The target was UPF0434 protein SAMN02983003_2385.

Target sequence: MNVPDTGQPPRQPDRQMERQVDPRVLEMLVCPLTKTRLSLSQDRRELISQVARLAFPIRQGVPLLSLDEARELSEDETGQLLARRPSSP

Starting nanobody, numbered sequentially along the chain: EVQLVESGGGLVQPGGSLTLSCAASGSISSADLMAWYRQAPGKKRELVAGILPDGDAAYADSVKGRFTISRDNAKNSVYLQMNSLRAEDTAVYYCAVIMQVPGSERHWGQGTLVTVSS

Backbone model:
Amino acid sequence: MNVPDTGQPPRQPDRQMERQVDPRVLEMLVCPLTKTRLSLSQDRRELISQVARLAFPIRQGVPLLSLDEARELSEDETGQLLARRPSSP
Amino acid sequence: EVQLVESGGGLVQPGGSLTLSCAASGSISSADLMAWYRQAPGKKRELVAGILPDGDAAYADSVKGRFTISRDNAKNSVYLQMNSLRAEDTAVYYCAVIMQVPGSERHWGQGTLVTVSS
């Protein structure tokens, strides 16, 4: 019988950073540990939980909200985030 | 002013169980999160499980189904029940409290060693 070699689709060009999280989806995401809202990092590659001091990666437009994937923020990173918060009121 | 004291570590065979306990003292009324971390030799510290005041818990995938975190708010205590232990669970386990105060540091315990070995 003939081989079912059906010609695989061509590989798409590599496109770094094309797969970003939809901003409307971002508004619905919360930290899995603290249930607080997440902030997008400046390089748009991570979602930041300021309360848990964790960064969750975004891979190919998909947020990975698992504690195993989380990176702890350094003390320097935490201090920079707190210094940039708007002052009350 | 927050002090954390862990207990319950020890040597256990693969497949065995341990319960870790952590008692927090001092002013923790603003604490939102109690957690367990672990650090194996030569590895970075990792978050194992966390629990909110209402009992909602989250787990690392590597321990889901085997570990259970719980807390007793009246005693300011957090517990980690560890079942079906494996060699890769060998680590120093740390209790932590994270407070909802801007600029505050996390508070850590001294750590308790868990060794899983035949």

Nothing here was measured; every structure and every effect on binding is a model's prediction.

## Trial 1: R106Y

The CDR3 replacement R106Y was predicted to lower affinity, so the starting design remained the incumbent, the best so far. The arginine had formed a salt bridge with target E72 while lying against the like-charged target R53. With tyrosine, the model could not place the binder reliably. Losing the salt bridge may have cost more than relieving the repulsion gained.

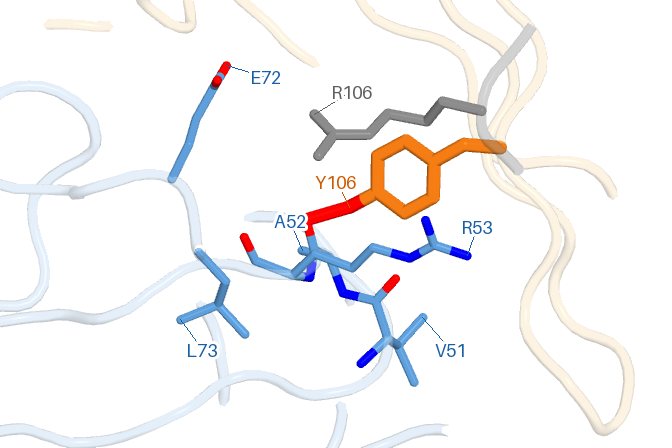
R106Y beside target V51, A52, R53, E72 and L73, with the old side chain gray, the new one orange and target residues blue. In every panel, a dashed line is a polar contact in that particular model; the text follows the consensus of the predictions, so the two can differ.

## Trial 2: G50E, D56Y, S104V

With G50E and D56Y in CDR2 and S104V in CDR3, predicted binding was weaker than the incumbent's. Binder G50 had grazed target L33, D56 had paired with target K35, and the S104 backbone had hydrogen-bonded to target R53. No dependable pose emerged. Removing a salt bridge and putting a charge beside a leucine were both plausible costs.

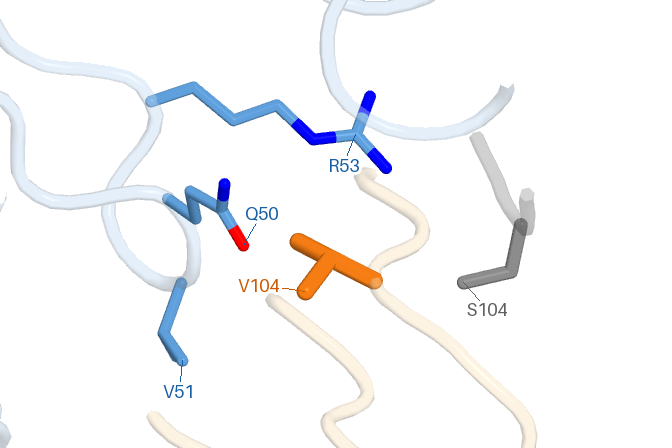
S104V laid onto the incumbent's pose, near target Q50, V51 and R53.

## Trial 3: Q100R

For the CDR3 variant Q100R, computed affinity stayed about level, and the incumbent was kept. Glutamine had rested against target V51, whereas arginine found no lasting partner. That packing apparently contributed little in this design.

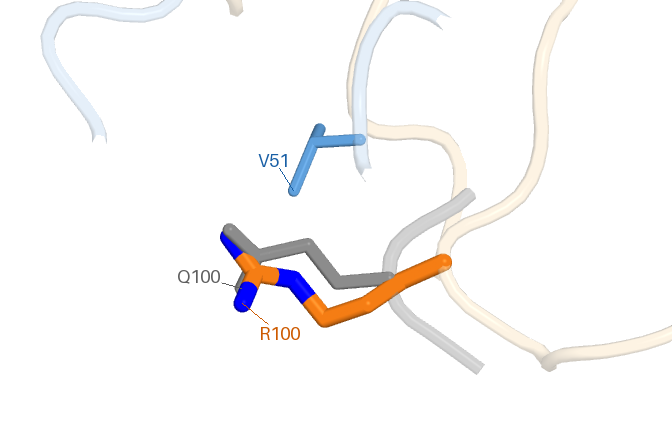
Q100R beside target V51.

## Trial 4: I51Y, G103I, S104Y

The modelled outcome of I51Y in CDR2 with G103I and S104Y in CDR3 was a loss of binding. Binder I51 and G103 had only brushed target L33 and L82, respectively, while S104 had bonded to target R53 through its backbone. All three replacements added bulk, but without a trustworthy pose, none could be singled out.

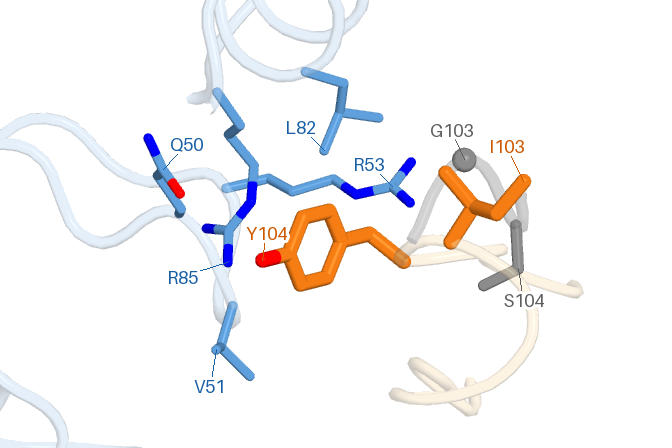
S104Y and G103I laid onto the incumbent's pose, with target Q50, V51, R53, L82 and R85.

## Trial 5: E105K

The CDR3 variant E105K was predicted to associate with the target more readily, and it became the incumbent. Glutamate had made only glancing contact with target R53. Lysine packed against target E75 and formed a salt bridge with it, suggesting that a positive charge suited this acidic spot on a target helix.

Elsewhere, binder R106 lost its close like-charge encounter with target R53. Around target D68, binder D61 lost its packing and the similarly negative binder E46 drew near.

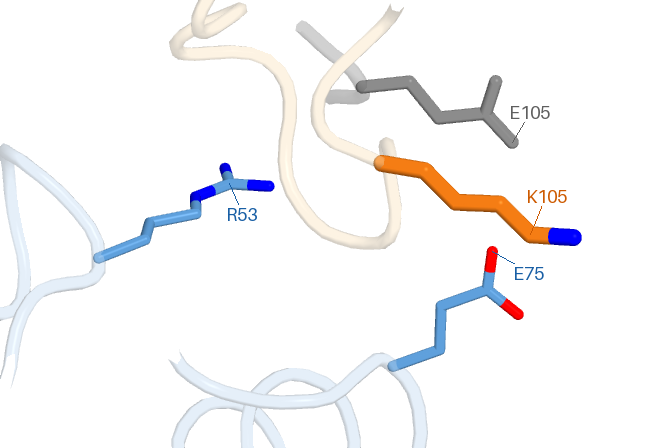
E105K with target R53 and E75.

## Trial 6: A57T

A57T, in CDR2, seemed to diminish affinity in the model and was dropped. Alanine had made no consistent contact, and threonine only skimmed target K35. The contacts did not explain the loss.

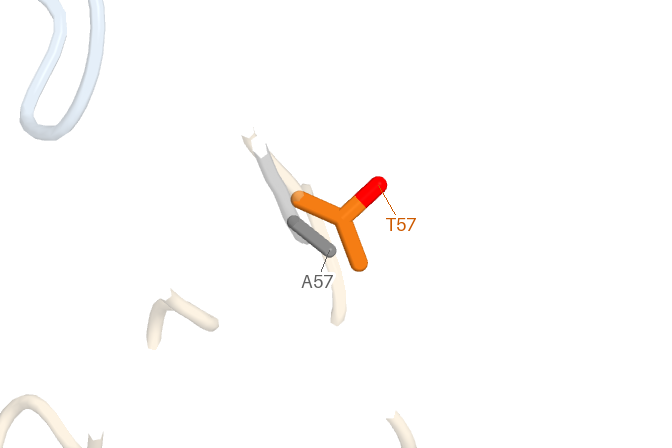
A57T, with no target residue close enough to draw.

## Trial 7: G50I, L52F, P102E

The variant combining G50I and L52F in CDR2 with P102E in CDR3 was predicted to lower affinity sharply. Binder L52 had packed against target T34, G50 had lightly touched target L33 and L67, and P102 had grazed target L82. The model found no convincing arrangement for the variant. Larger CDR2 side chains may have crowded the target loop, though the trial did not isolate them.

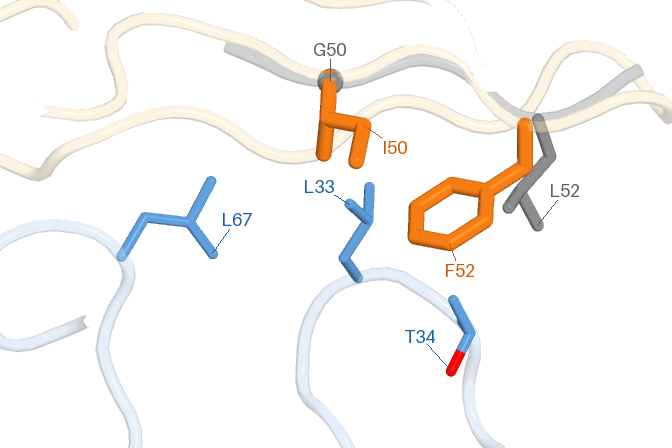
L52F and G50I laid onto the incumbent's pose, near target L33, T34 and L67.

## Trial 8: M99W

With M99W in CDR3, modelled binding was weaker than the incumbent's. Tryptophan kept methionine's backbone hydrogen bond to target R53, but other contacts shifted. Binder R106 traded its hydrogen bonds to the backbone of target A52 and R53 for a salt bridge with target E72, and binder W108 stopped packing against E72. The large ring may have disturbed how the loop sat.

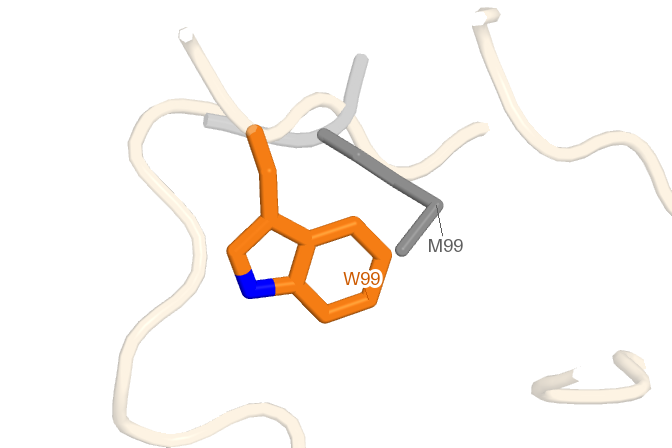
M99W, with no target residue near enough to show.

## Trial 9: M99F

For M99F, a smaller aromatic at the same position, predicted affinity also fell. The backbone bond to target R53 survived, and binder R106 again gained a salt bridge with target E72. However, binder W108 and K105 lost their packing on target E72 and E75, respectively. Flexible methionine perhaps fitted the loop better than either ring.

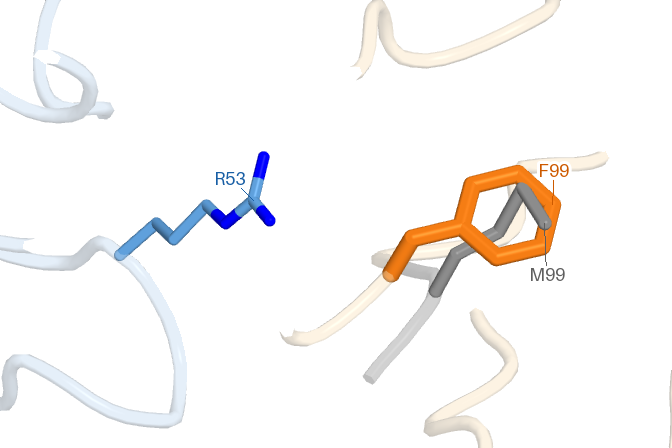
M99F beside target R53.

## Trial 10: A58S, Q100E, S104D

The computed result of A58S in CDR2 with Q100E and S104D in CDR3 was poorer engagement. Serine kept alanine's packing on target L33 and added hydrogen bonds to target K35 and the backbone of target P32. Aspartate preserved the backbone bond to target R53. Glutamate, however, lost the hydrogen bond that Q100 made to the target V51 backbone in this incumbent. That loss, or the added negative charge, may have outweighed the new bonds.

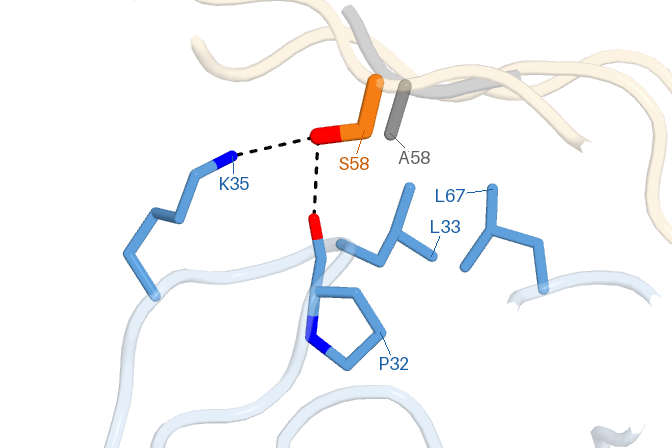
A58S among target P32, L33, K35 and L67.

## Trial 11: Y59W

The CDR2 variant Y59W was expected to associate less readily than the incumbent. Tyrosine and tryptophan both made only marginal contact with target L67, so the interface offered no clear reason.

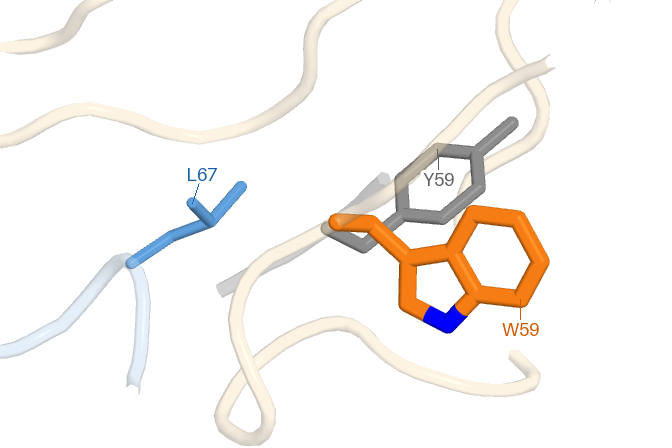
Y59W beside target L67.

## Trial 12: L33I, L52W, R106K

Together, L33I in CDR1, L52W in CDR2 and R106K in CDR3 appeared to diminish predicted affinity greatly. Binder L33 had nestled against target T34, V51 and A52, and binder L52 against T34. R106 had hydrogen-bonded to the backbone of target A52 and R53 while resting on target E72.

The variant's placement was uncertain. Lysine lacks arginine's broad array of hydrogen-bond donors, but reshaping either leucine could also have hurt.

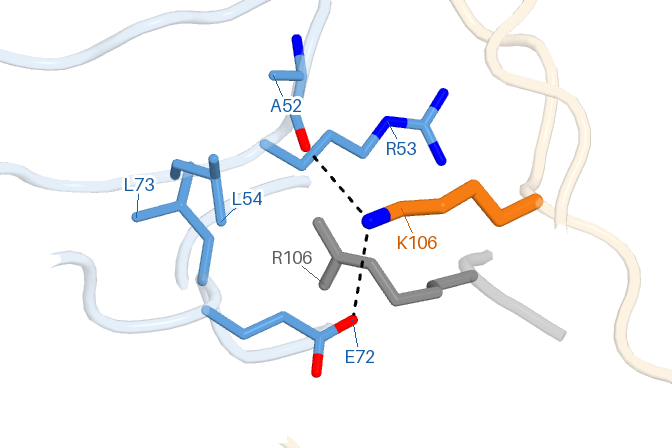
R106K with target A52, R53, L54, E72 and L73.

## Trial 13: S30G, M99F, V101D

The model marked S30G in CDR1 with M99F and V101D in CDR3 as affinity-lowering. Binder position 30 had no stable contact before or after, and aspartate lost valine's faint touch on target R53. This time phenylalanine gave up the backbone bond to R53 and merely brushed target V51.

Binder K105 lost its packing on target E75, and R106 exchanged its bond to the target A52 backbone for a salt bridge with target E72. Since M99F had already hurt alone, the other replacements could not be judged.

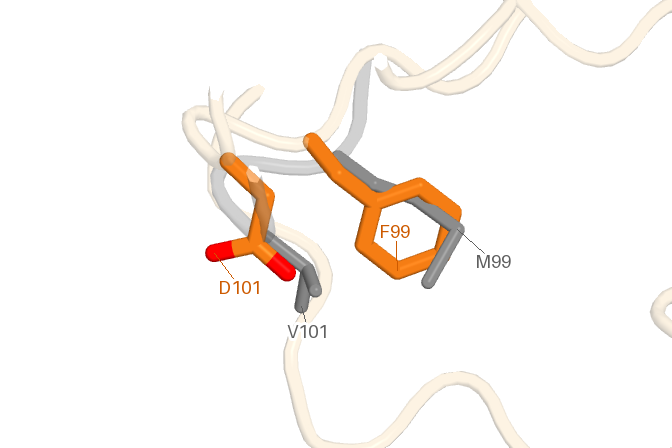
M99F and V101D, with the old binder laid onto the new pose and no target residue close enough to draw.

## Trial 14: Q100I

With Q100I in CDR3, binding was computed to be weaker than the incumbent's. Isoleucine could not reproduce glutamine's hydrogen bond to the target V51 backbone and found no other steady contact. That bond may explain the contrast with Q100R, which was tolerated in the starting design, where glutamine only packed against V51.

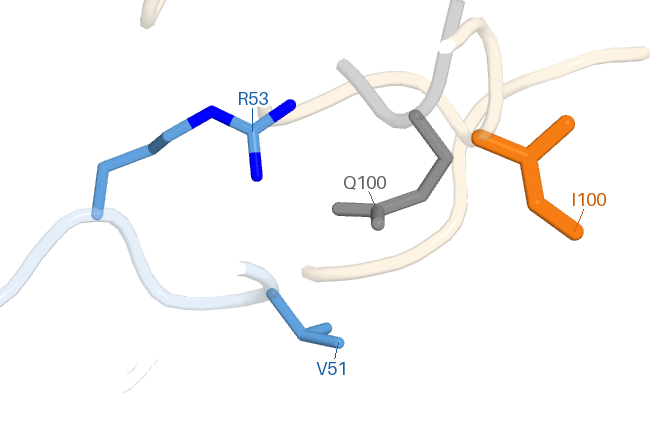
Q100I near target V51 and R53.

## Trial 15: A58S, M99I, K105L

For A58S in CDR2 with M99I and K105L in CDR3, modelled affinity dropped. Serine again packed on target L33 and bonded to the target P32 backbone. Isoleucine lost the backbone bond to target R53, and leucine lost both the packing and the salt bridge with target E75.

Binder L47 and S104 gained packing on target L33 and V51, respectively, but binder Y37 came off target E72. Binder R106 also lost its bonds to the target backbone and approached the positive charge of target R53. The new contacts apparently did not cover these losses.

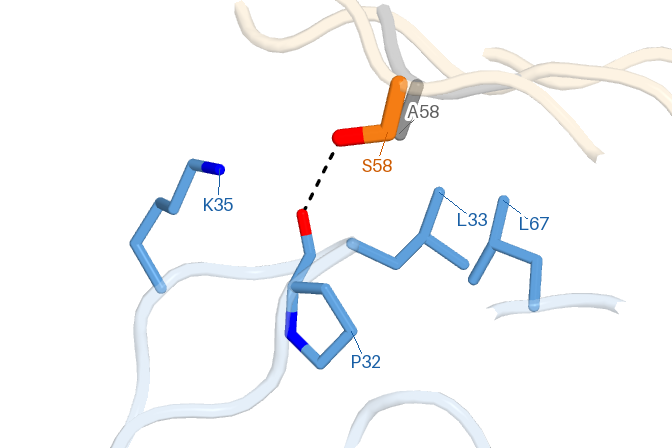
A58S with target P32, L33, K35 and L67.

## Trial 16: A58K, G103Y, K105R

The predicted outcome of A58K in CDR2 with G103Y and K105R in CDR3 was a large loss of binding. Binder A58 had sat against target L33, G103 had skimmed target L82, and K105 had paired with target E75. The model settled on no reliable pose. A long lysine near target K35 could have brought crowding and repulsion, while replacing glycine could have restricted the loop.

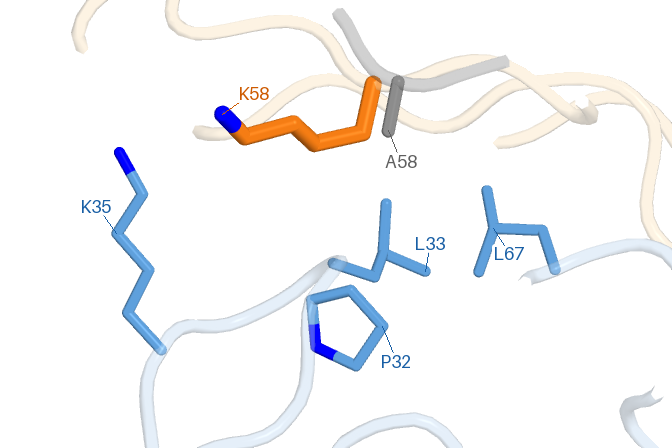
A58K near target P32, L33, K35 and L67.

## Trial 17: K105R

With K105R alone, the binder was predicted to associate about as readily as the incumbent, which was retained. Arginine kept the positive charge but scarcely reached target E75, so charge may have mattered more than lysine's particular salt bridge. The result also pointed toward A58K or G103Y as the source of the previous loss.

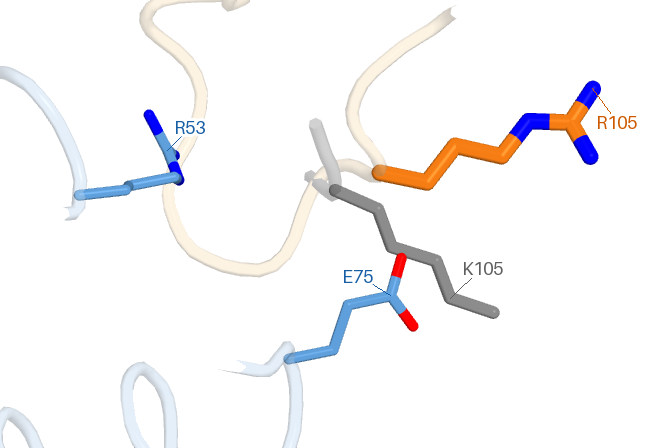
K105R with target R53 and E75.

## Trial 18: I98Q, P102E, S104Y

The CDR3 replacements I98Q, P102E and S104Y seemed to enhance predicted affinity greatly, and all three were carried forward. Binder I98 had packed against target A52 and R53; glutamine instead hydrogen-bonded to the backbone of target V51 and A52. Tyrosine kept serine's backbone bond to target R53 and added packing on V51. Glutamate lost proline's slight contact with target L82.

Binder G103 gained a backbone bond to target R53, binder E46 was no longer close to the like-charged target D68, and K105 stopped packing on target E75. Pairing with the target backbone while covering a valine plausibly drove the gain, but no replacement was tested alone. Both S104Y and P102E had appeared in losing combinations, a reminder that a group's result says little about each member.

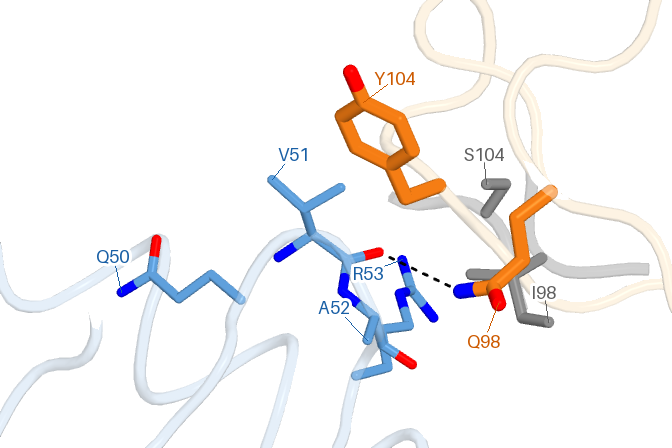
I98Q and S104Y with target Q50, V51, A52 and R53.

## Trial 19: Q98Y

The CDR3 variant Q98Y was predicted to be strongly affinity-lowering against the new incumbent. Tyrosine packed on target V51 and A52 and kept the hydrogen bond to the A52 backbone, but lost the one to V51.

Binder L33 shifted its packing from target A52 to T34, and binder R106 came to rest on target R53. Binder Y37 lost its packing on target E72, and binder D56 its salt bridge with target K35. The ring may have been too large to fit without displacing the rest of the interface.

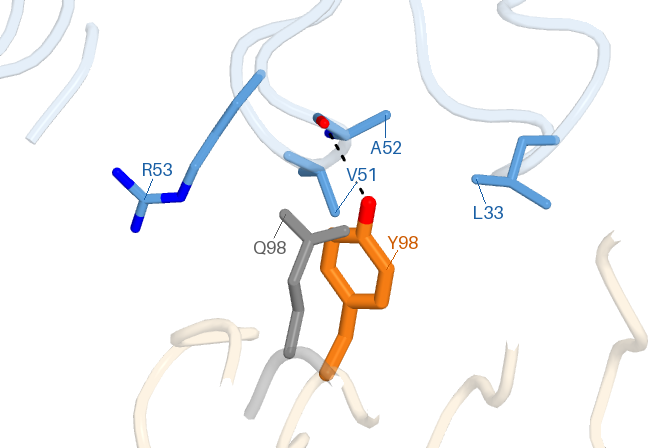
Q98Y among target L33, V51, A52 and R53.

## What this target wants

The best design overall came from trial 18. It carried I98Q, P102E, S104Y and E105K, and was predicted to bind far better than the start, with a confidently modelled interface.

Final sequence: EVQLVESGGGLVQPGGSLTLSCAASGSISSADLMAWYRQAPGKKRELVAGILPDGDAAYADSVKGRFTISRDNAKNSVYLQMNSLRAEDTAVYYCAVQMQVEGYKRHWGQGTLVTVSS

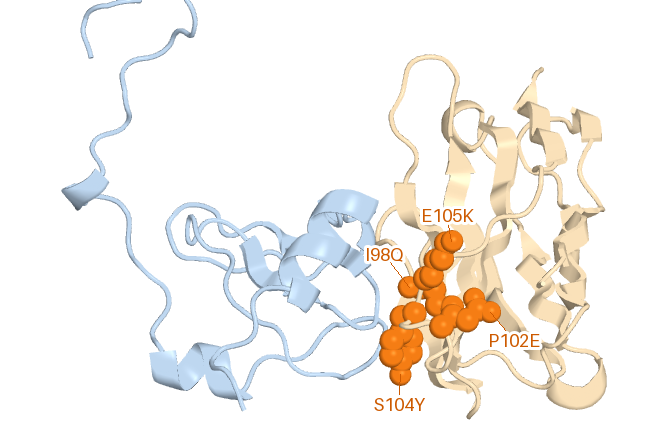
The final complex, with the target pale blue, the binder pale orange and side chains that differ from the start as orange spheres.

The predictions favored a CDR3 that hydrogen-bonded along target V51, A52 and R53. That meant glutamine at binder position 98 and arginine at 106 reaching the target backbone, with the backbones of G103 and Y104 bonding to R53 and the tyrosine covering V51. Lysine or arginine was preferred to glutamate at binder position 105, although K105 was not among the final design's main contacts.

Around target L33, T34 and L67, the favored design kept compact or aliphatic side chains at binder L33, L47, L52 and A58, with an acidic D56 facing target K35. The framework also contributed: binder Y37, R45 and W108 met target E72, while binder A60, D61 and S62 met target D68. Those framework positions were never varied, so their importance was inferred from contacts alone.

The predictions disfavored aromatic replacements at binder positions 98, 99 and 106, as well as Q100I and, for unclear reasons, A57T and Y59W. Larger residues at 50, 52 and 103 appeared only in losing combinations, making them suspects on weaker evidence. In general, the model did not reward extra contacts that came at the expense of CDR3's hydrogen bonds to the target backbone.